User: The target is a bacterial N-acetyltransferase domain-containing protein.

Target sequence: MPLAHHIRFNPRPLEAAKQALPRSCHGVYIEYSDLIVDMGRIVGDGALNFEIVDVAVDPEHQGKGLGRKVMEALMSWLGQQAPVGAYITLIADVPELYEKFGFKTVRPESEGMALIWGSH

Starting minibinder: MMILEYEKLPDGSFLFAYERGNQQIRYVISKNKVYLDPLFPSLNSPKDSPELVEKAAELASEFLGIPKEEILKLFE

Backbone model:
């Protein structure tokens, strides 16, 4: 069973999830009692641009610092692999978490923008 | 609490890393070969960690697009 589509708190279409895994730079899952309770992933070109995506914590395990644990692992990987000057981005649902790792809004100089493809 | 990490390597192989406390296991898996990171020899044997081999093979099967059973044979 593919790991990515069995995560109840972050369900993803099976075929898209299968394609995403080999195209990702790095992925992190945290298990507790054989259940994945936390996750996060880095995508990008491996040199100039990276994005942190799919950071998710099982709601029943929130408040235990798990989001921080995943971010620590992702930032450690970036520290070892990302060239100096690489641009690291994310879309934050909980900005306070990412601010602790040095992320800042891009306003007022720029805007973050997003679109769900195929939706009208 | 256990941390499981995976990574695409430049040659297209799949890295599976598992960490619990100060113990770490790292497998590098390709279509015809698997090898272990010897950082913790007592934990790096497939005989000693059958659950980790199973998890690594399942995830590597998704990454490499080959049957999990074929990947499990590489650990033997």

Expert: Every structure and outcome here is a computed prediction, not a measurement.

User: The first mutant is Y6I/L59M. Binder Tyr6, in the first strand, rests against target Leu21, Gly27 and Tyr29, and its backbone hydrogen-bonds to His26 and Gly27. Binder Leu59, in the first helix, touches target Leu3. Is binding better after Y6I/L59M, or not?

Expert: Not. It's predicted to be worse, and the mutant has no reliable placement on the target. Losing the aromatic ring is a plausible cause, but the two changes can't be separated here.

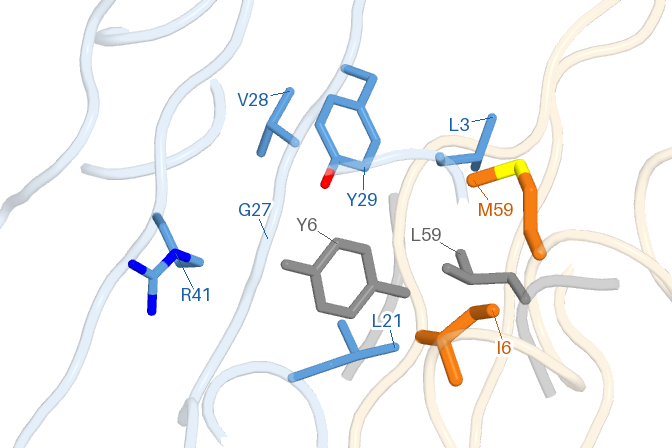
Y6I/L59M overlaid on the parent's pose, with old side chains gray, new ones orange and target residues, including Leu3, Leu21 and Tyr29, blue. Throughout, dashed lines are the polar contacts of just the one model drawn; the description keeps to bonds found in a majority of the models.

User: Binder Met2, in the first strand, pairs its backbone with that of target Glu31. Quick sanity check on M2H: gain, loss, or wash?

Expert: A predicted loss, with no dependable bound structure. Histidine could in principle make the same backbone bond, so the contacts don't explain this.

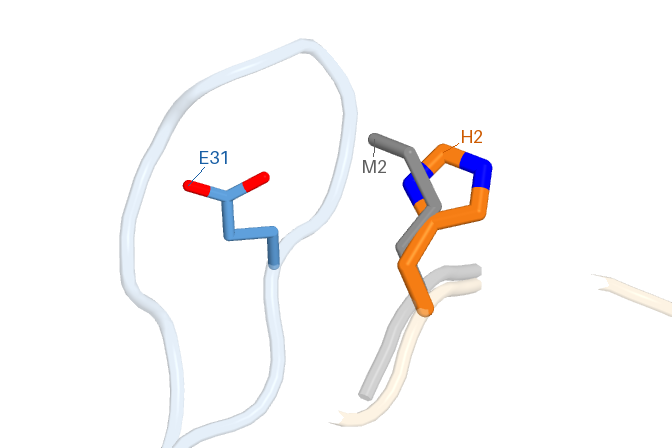
M2H beside target Glu31.

User: I3V/Y6I replaces binder Ile3, which grazes target Val28, Tyr29 and Ile30, along with the Tyr6 ring that meets target Leu21 and Tyr29. Does it compromise recognition of the target?

Expert: Yes, predicted recognition is compromised, and the binder's position is uncertain. Both side chains shrink, which may leave the strand less well supported.

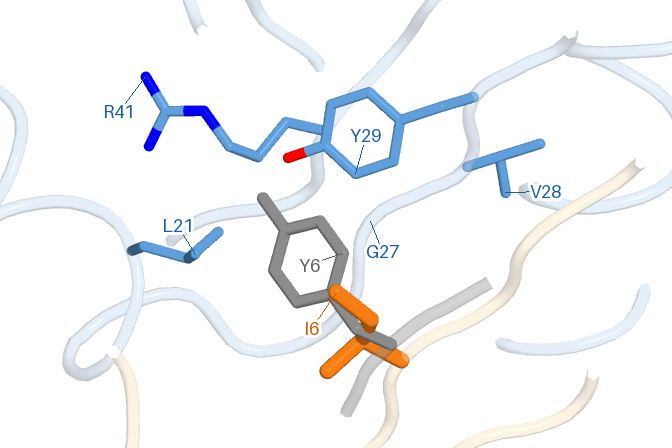
The Y6I change of I3V/Y6I, near target Leu21, Gly27 and Tyr29.

User: I3V alone trims the side chain that brushes target Val28, Tyr29 and Ile30. Does it make this binder a better binder?

Expert: No, it's predicted to be about the same. Valine keeps those light contacts, which suggests that Y6I causes the loss in the previous pair.

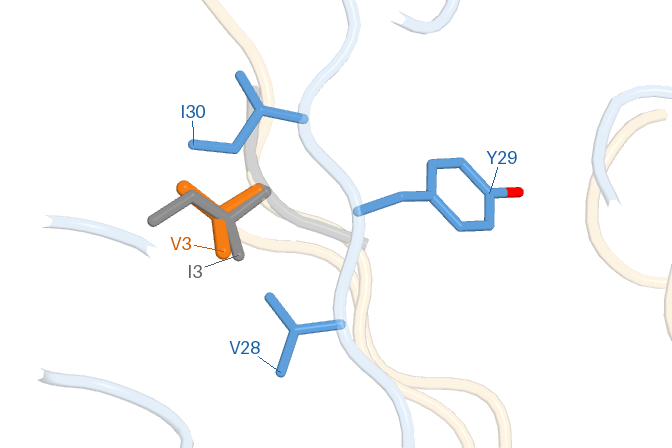
I3V beside target Val28, Tyr29 and Ile30.

User: M2R/Y6I alters binder Met2, paired with target Glu31, and binder Tyr6, paired with target Gly27. Is binding better afterward, or not?

Expert: Not. Modelled binding is worse, and no trustworthy contacts emerge. Either change could contribute, since position 2 also responds poorly to histidine.

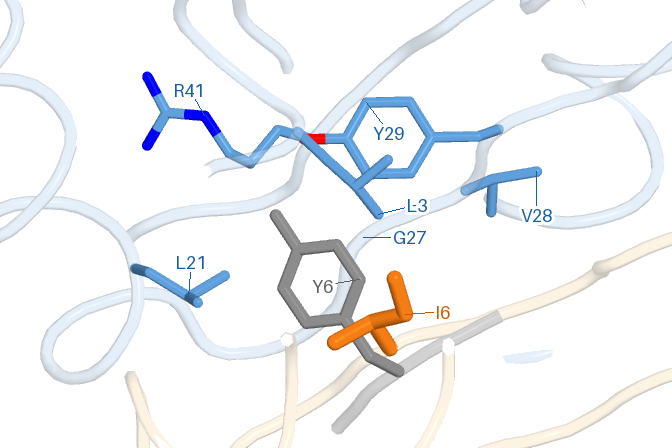
The Y6I change of M2R/Y6I, overlaid on the parent's pose near target Leu3, Leu21 and Tyr29.

User: Binder Phe63, in the first helix, lies against target Leu21 and Pro22, sharing Leu21 with binder Tyr6. Quick check on Y6I/F63K: gain, loss, or wash?

Expert: A computed loss, without a well-defined complex. Removing two rings and putting a charge beside nonpolar target residues probably suits this patch poorly, though neither change is isolated.

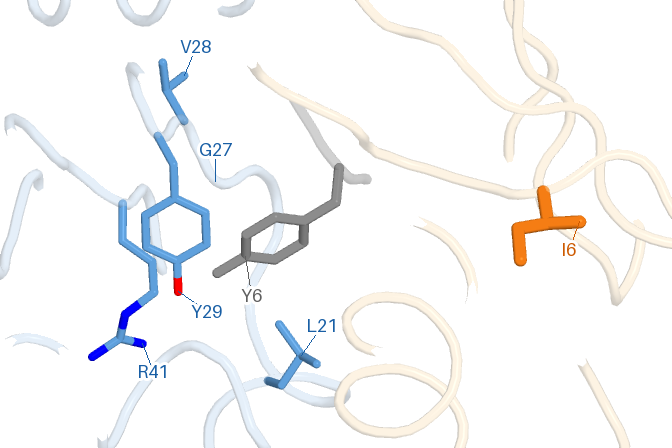
The Y6I change of Y6I/F63K, overlaid on the parent's pose near target Leu21, Gly27 and Tyr29.

User: Binder Glu5, in the first strand, leans on target His26 and Val28. Does E5D compromise recognition?

Expert: Yes, recognition is predicted to suffer, and the binder can't be placed reliably. The charge is the same, so the cause may be aspartate's poorer fit to a strand, with its carboxylate held close to the backbone.

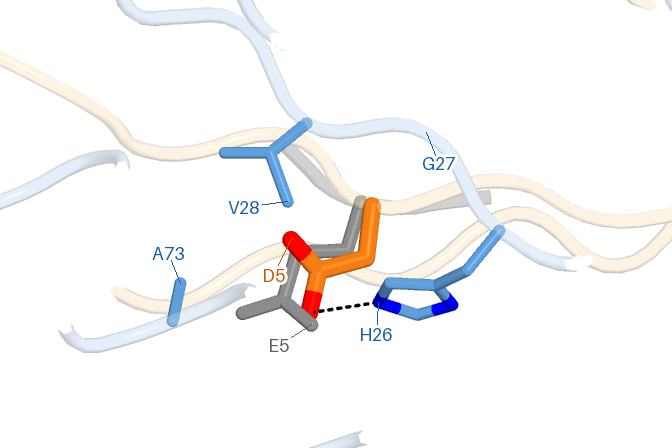
E5D near target His26, Gly27 and Val28.

User: Binder Glu62, in the first helix, touches target Pro2 and hydrogen-bonds to the backbone of target Leu3. Does E62K make this a better binder?

Expert: No, the prediction is about level. That hints that the negative charge is dispensable, although the bound arrangement is too uncertain to say what lysine touches.

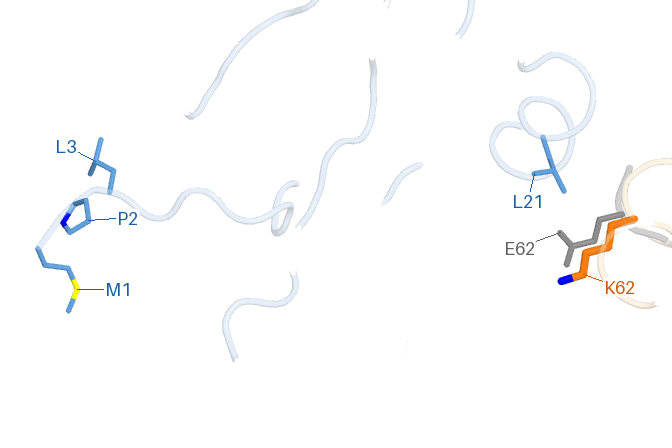
E62K near target Met1, Pro2 and Leu3.

User: F63L replaces the binder ring that sits on target Leu21 and Pro22. Is binding better after F63L, or not?

Expert: Better, yes, by a large predicted margin, and this mutant becomes the parent sequence. Leu63 touches the same target residues, while binder Glu5 stops packing against target His26. A smaller, aliphatic side chain probably fits this nonpolar patch more comfortably.

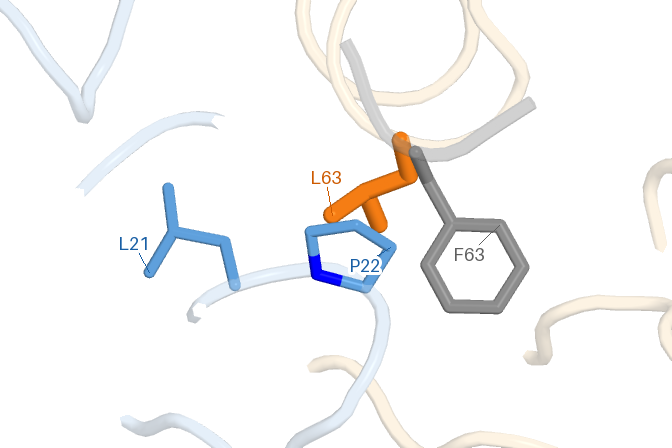
F63L against target Leu21 and Pro22.

User: In the new parent, binder Glu5 hydrogen-bonds to target His26 and touches Val28, while binder Glu7 both rests on and hydrogen-bonds to target Trp77. E5S/E7T: gain, loss, or wash?

Expert: A predicted gain, and both changes join the parent sequence. Ser5 still touches target Val28. Thr7 keeps both interactions with target Trp77 and hydrogen-bonds to His26, as does the backbone of binder Tyr6. Small hydroxyl side chains may suit this stretch, and threonine favors strands, but the credit belongs to the pair.

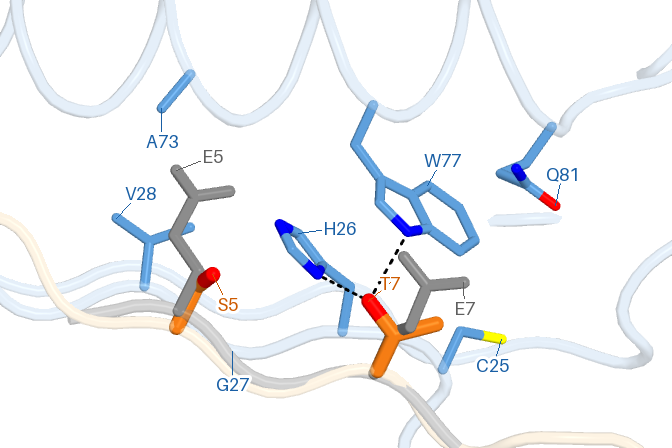
E5S/E7T near target His26, Val28 and Trp77.

User: Binder Tyr6 now adds a hydrogen bond to the backbone of target Leu21. Binder Glu62 touches target Leu3 and bonds to the Ala4 backbone. Does Y6I/E62K compromise recognition?

Expert: Yes, severely, in the prediction. Ile6 keeps its backbone bonds and touches target Leu21, but loses the hydrogen bond there and the packing against Gly27 and Tyr29. Lys62 only skims target Lys18. Binder Ser5 and Leu63 leave target Val28 and Pro22, respectively, and binder Thr7 loses its bond to target Trp77. Since E62K alone is neutral in the starting sequence, Y6I is the likelier cause.

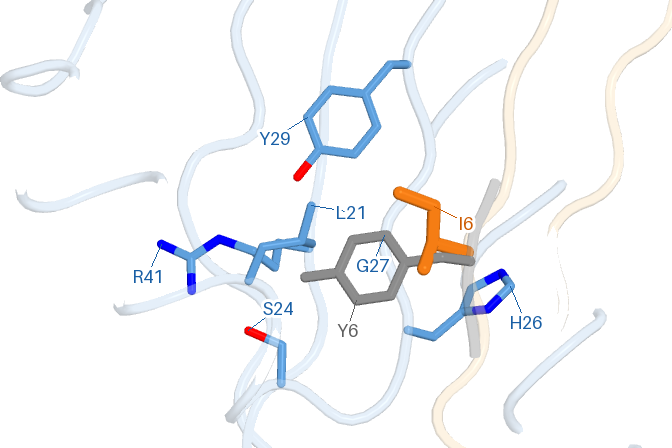
The Y6I change of Y6I/E62K, near target Leu21, His26 and Tyr29.

User: E62Q removes the charge from that same binder glutamate beside target Leu3 and Ala4. Does it make a better binder?

Expert: No, it's expected to bind about the same, so the parent keeps Glu62. Glutamine touches target Pro2 and hydrogen-bonds to the backbones of target Met1 and Leu3. Bonding to backbone needs no charge, which may explain the tolerance.

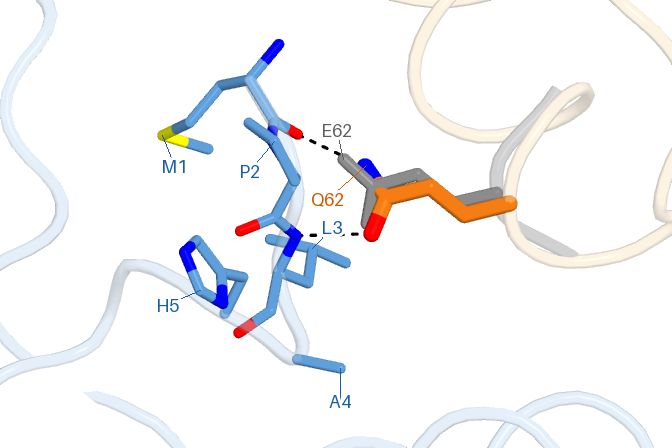
E62Q beside target Met1, Pro2, Leu3 and Ala4.

User: Binder Lys8, in the first strand, pairs its backbone with target Cys25, and binder Leu63 covers target Leu21 and Pro22. Is binding better after K8G/L63W, or not?

Expert: Not. It's predicted to be far worse. Gly8 hardly reaches target Cys25, while Trp63 retains both partners. Binder Met2 gains packing against target Glu31, but the hydrogen bonds from binder Tyr6 to target Leu21 and binder Thr7 to target Trp77 disappear, and binder Phe14 leaves target Pro22. Glycine may loosen the strand, tryptophan may crowd the patch, or both.

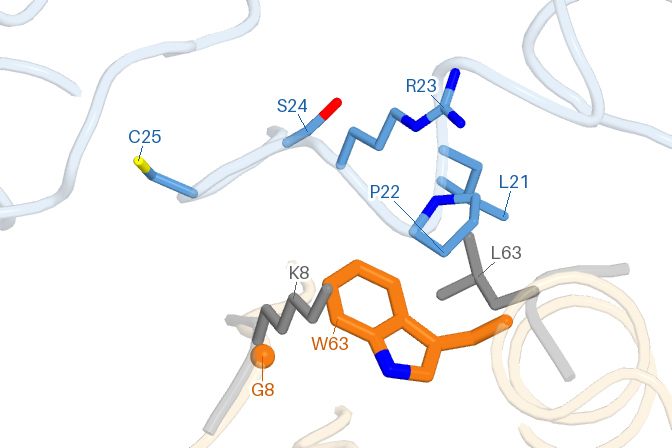
K8G/L63W near target Leu21, Pro22 and Cys25.

User: K8N changes only the binder lysine paired with target Cys25. Gain, loss, or wash?

Expert: A predicted wash, so Lys8 stays. Asparagine keeps the pairing, settles against target Cys25 and hydrogen-bonds to the backbones of Pro22 and Ser24. Those extra bonds may merely replace bonds to water.

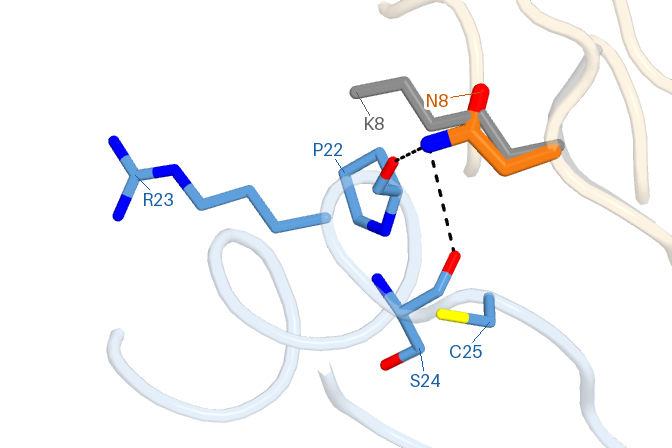
K8N beside target Pro22, Ser24 and Cys25.

User: In the parent's first helix, Glu58 only grazes target Pro2, and Leu59 has no consistent target contact. Does E58L/L59D compromise recognition?

Expert: No, predicted recognition improves greatly, and this becomes the parent sequence. Leu58 has no lasting partner on the target, while Asp59 touches target Leu3. Binder Ile3, Leu4 and Tyr6 gain packing against target Lys69, Leu3 and His26, respectively, although binder Lys55 loses its salt bridge to target Asp34. The local contacts hardly explain so large a gain; the pair may let the whole binder seat differently.

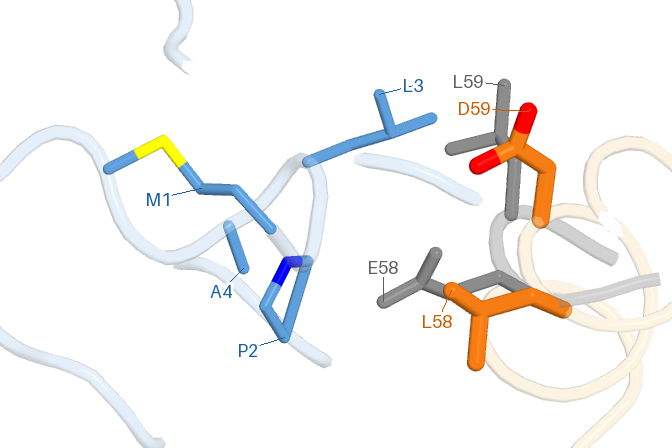
E58L/L59D near target Met1, Pro2 and Leu3.

User: Binder Ile3 now rests against target Lys69, and binder Phe14, in the second strand, against target Pro22. Does I3D/F14W make this a better binder?

Expert: No, a far worse one by prediction, with no reliable bound structure. Aspartate may weaken the strand, or tryptophan may be too bulky beside target Pro22; their effects can't be told apart.

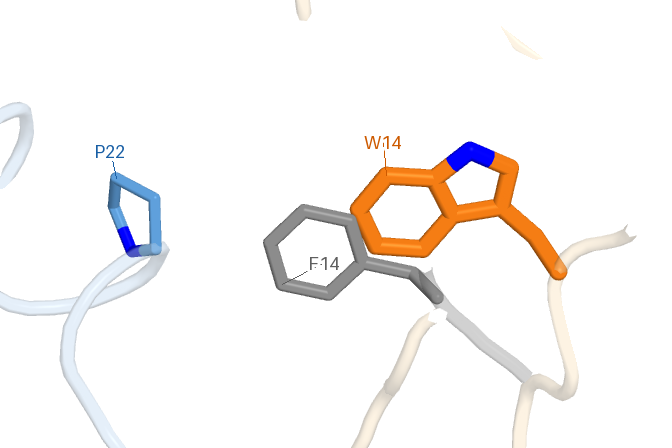
The F14W change of I3D/F14W, overlaid on the parent's pose beside target Pro22.

User: Binder Tyr6 now contacts target Leu3, Leu21, His26, Gly27 and Tyr29 and hydrogen-bonds to the Leu21 backbone. Is binding better after Y6I alone, or not?

Expert: Not. Computed binding is far worse. Ile6 keeps only its backbone bonds to target His26 and Gly27. Binder Met1 takes over target Lys69 from binder Ile3, while binder Leu4 and Ser5 lose target Glu31 and Val28, respectively. This isolates the change, and suggests that isoleucine can replace neither tyrosine's broad ring nor its hydroxyl.

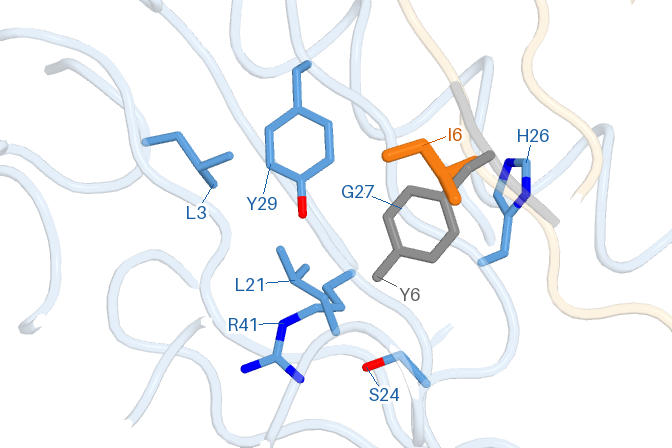
Y6I among target Leu3, Leu21, His26, Gly27 and Tyr29.

User: S5D/Y6I replaces that same tyrosine together with binder Ser5, which touches target Val28. Gain, loss, or wash?

Expert: A large predicted loss, and the binder's placement is unresolved. Y6I could account for it alone, though aspartate at position 5 is also unfavorable in the starting sequence.

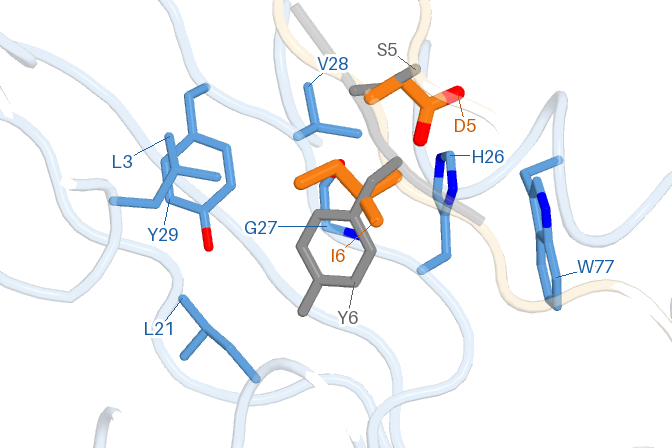
S5D/Y6I overlaid on the parent's pose near target Leu21, His26, Val28 and Tyr29.

User: Which design comes out best overall?

Expert: The one carrying E5S/E7T/E58L/L59D/F63L. It is predicted to bind far better than the starting sequence, with a confidently modelled interface.

Its sequence: MMILSYTKLPDGSFLFAYERGNQQIRYVISKNKVYLDPLFPSLNSPKDSPELVEKAALDASELLGIPKEEILKLFE

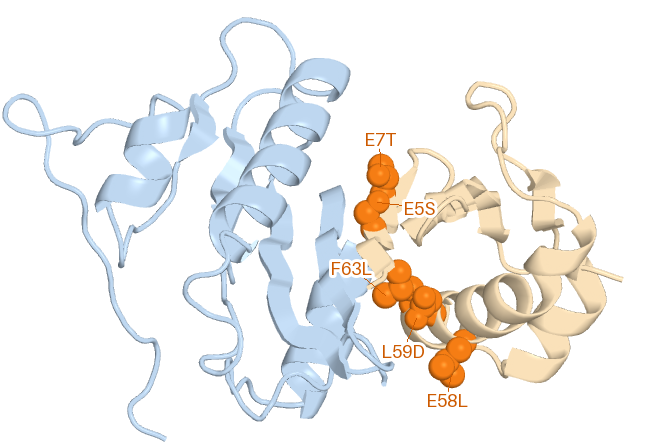
The whole final complex, with the target pale blue, the binder pale orange and the side chains that differ from the start as orange spheres.

User: What does this target want from a binder?

Expert: The predictions favor a binder strand whose positions 2, 4, 6 and 8 pair backbone to backbone with target Glu31, Tyr29, Gly27 and Cys25. Binder Tyr6 appears to anchor it, offering a broad ring and a hydrogen bond to the backbone of target Leu21. Serine and threonine together are favored at binder positions 5 and 7, facing target Val28, His26 and Trp77.

On the binder's helix, they favor a medium-sized aliphatic side chain, leucine, at position 63 against target Leu21 and Pro22, plus Leu58 and Asp59 as a pair. There is some freedom elsewhere in the binder: valine at 3, asparagine at 8, and glutamine or lysine at 62 make little predicted difference where tried alone.

The predictions argue against isoleucine at binder position 6, aspartate at 5 and histidine at 2. They also disfavor K8G/L63W and I3D/F14W, each of which combines a poor strand former with a larger ring near target Pro22.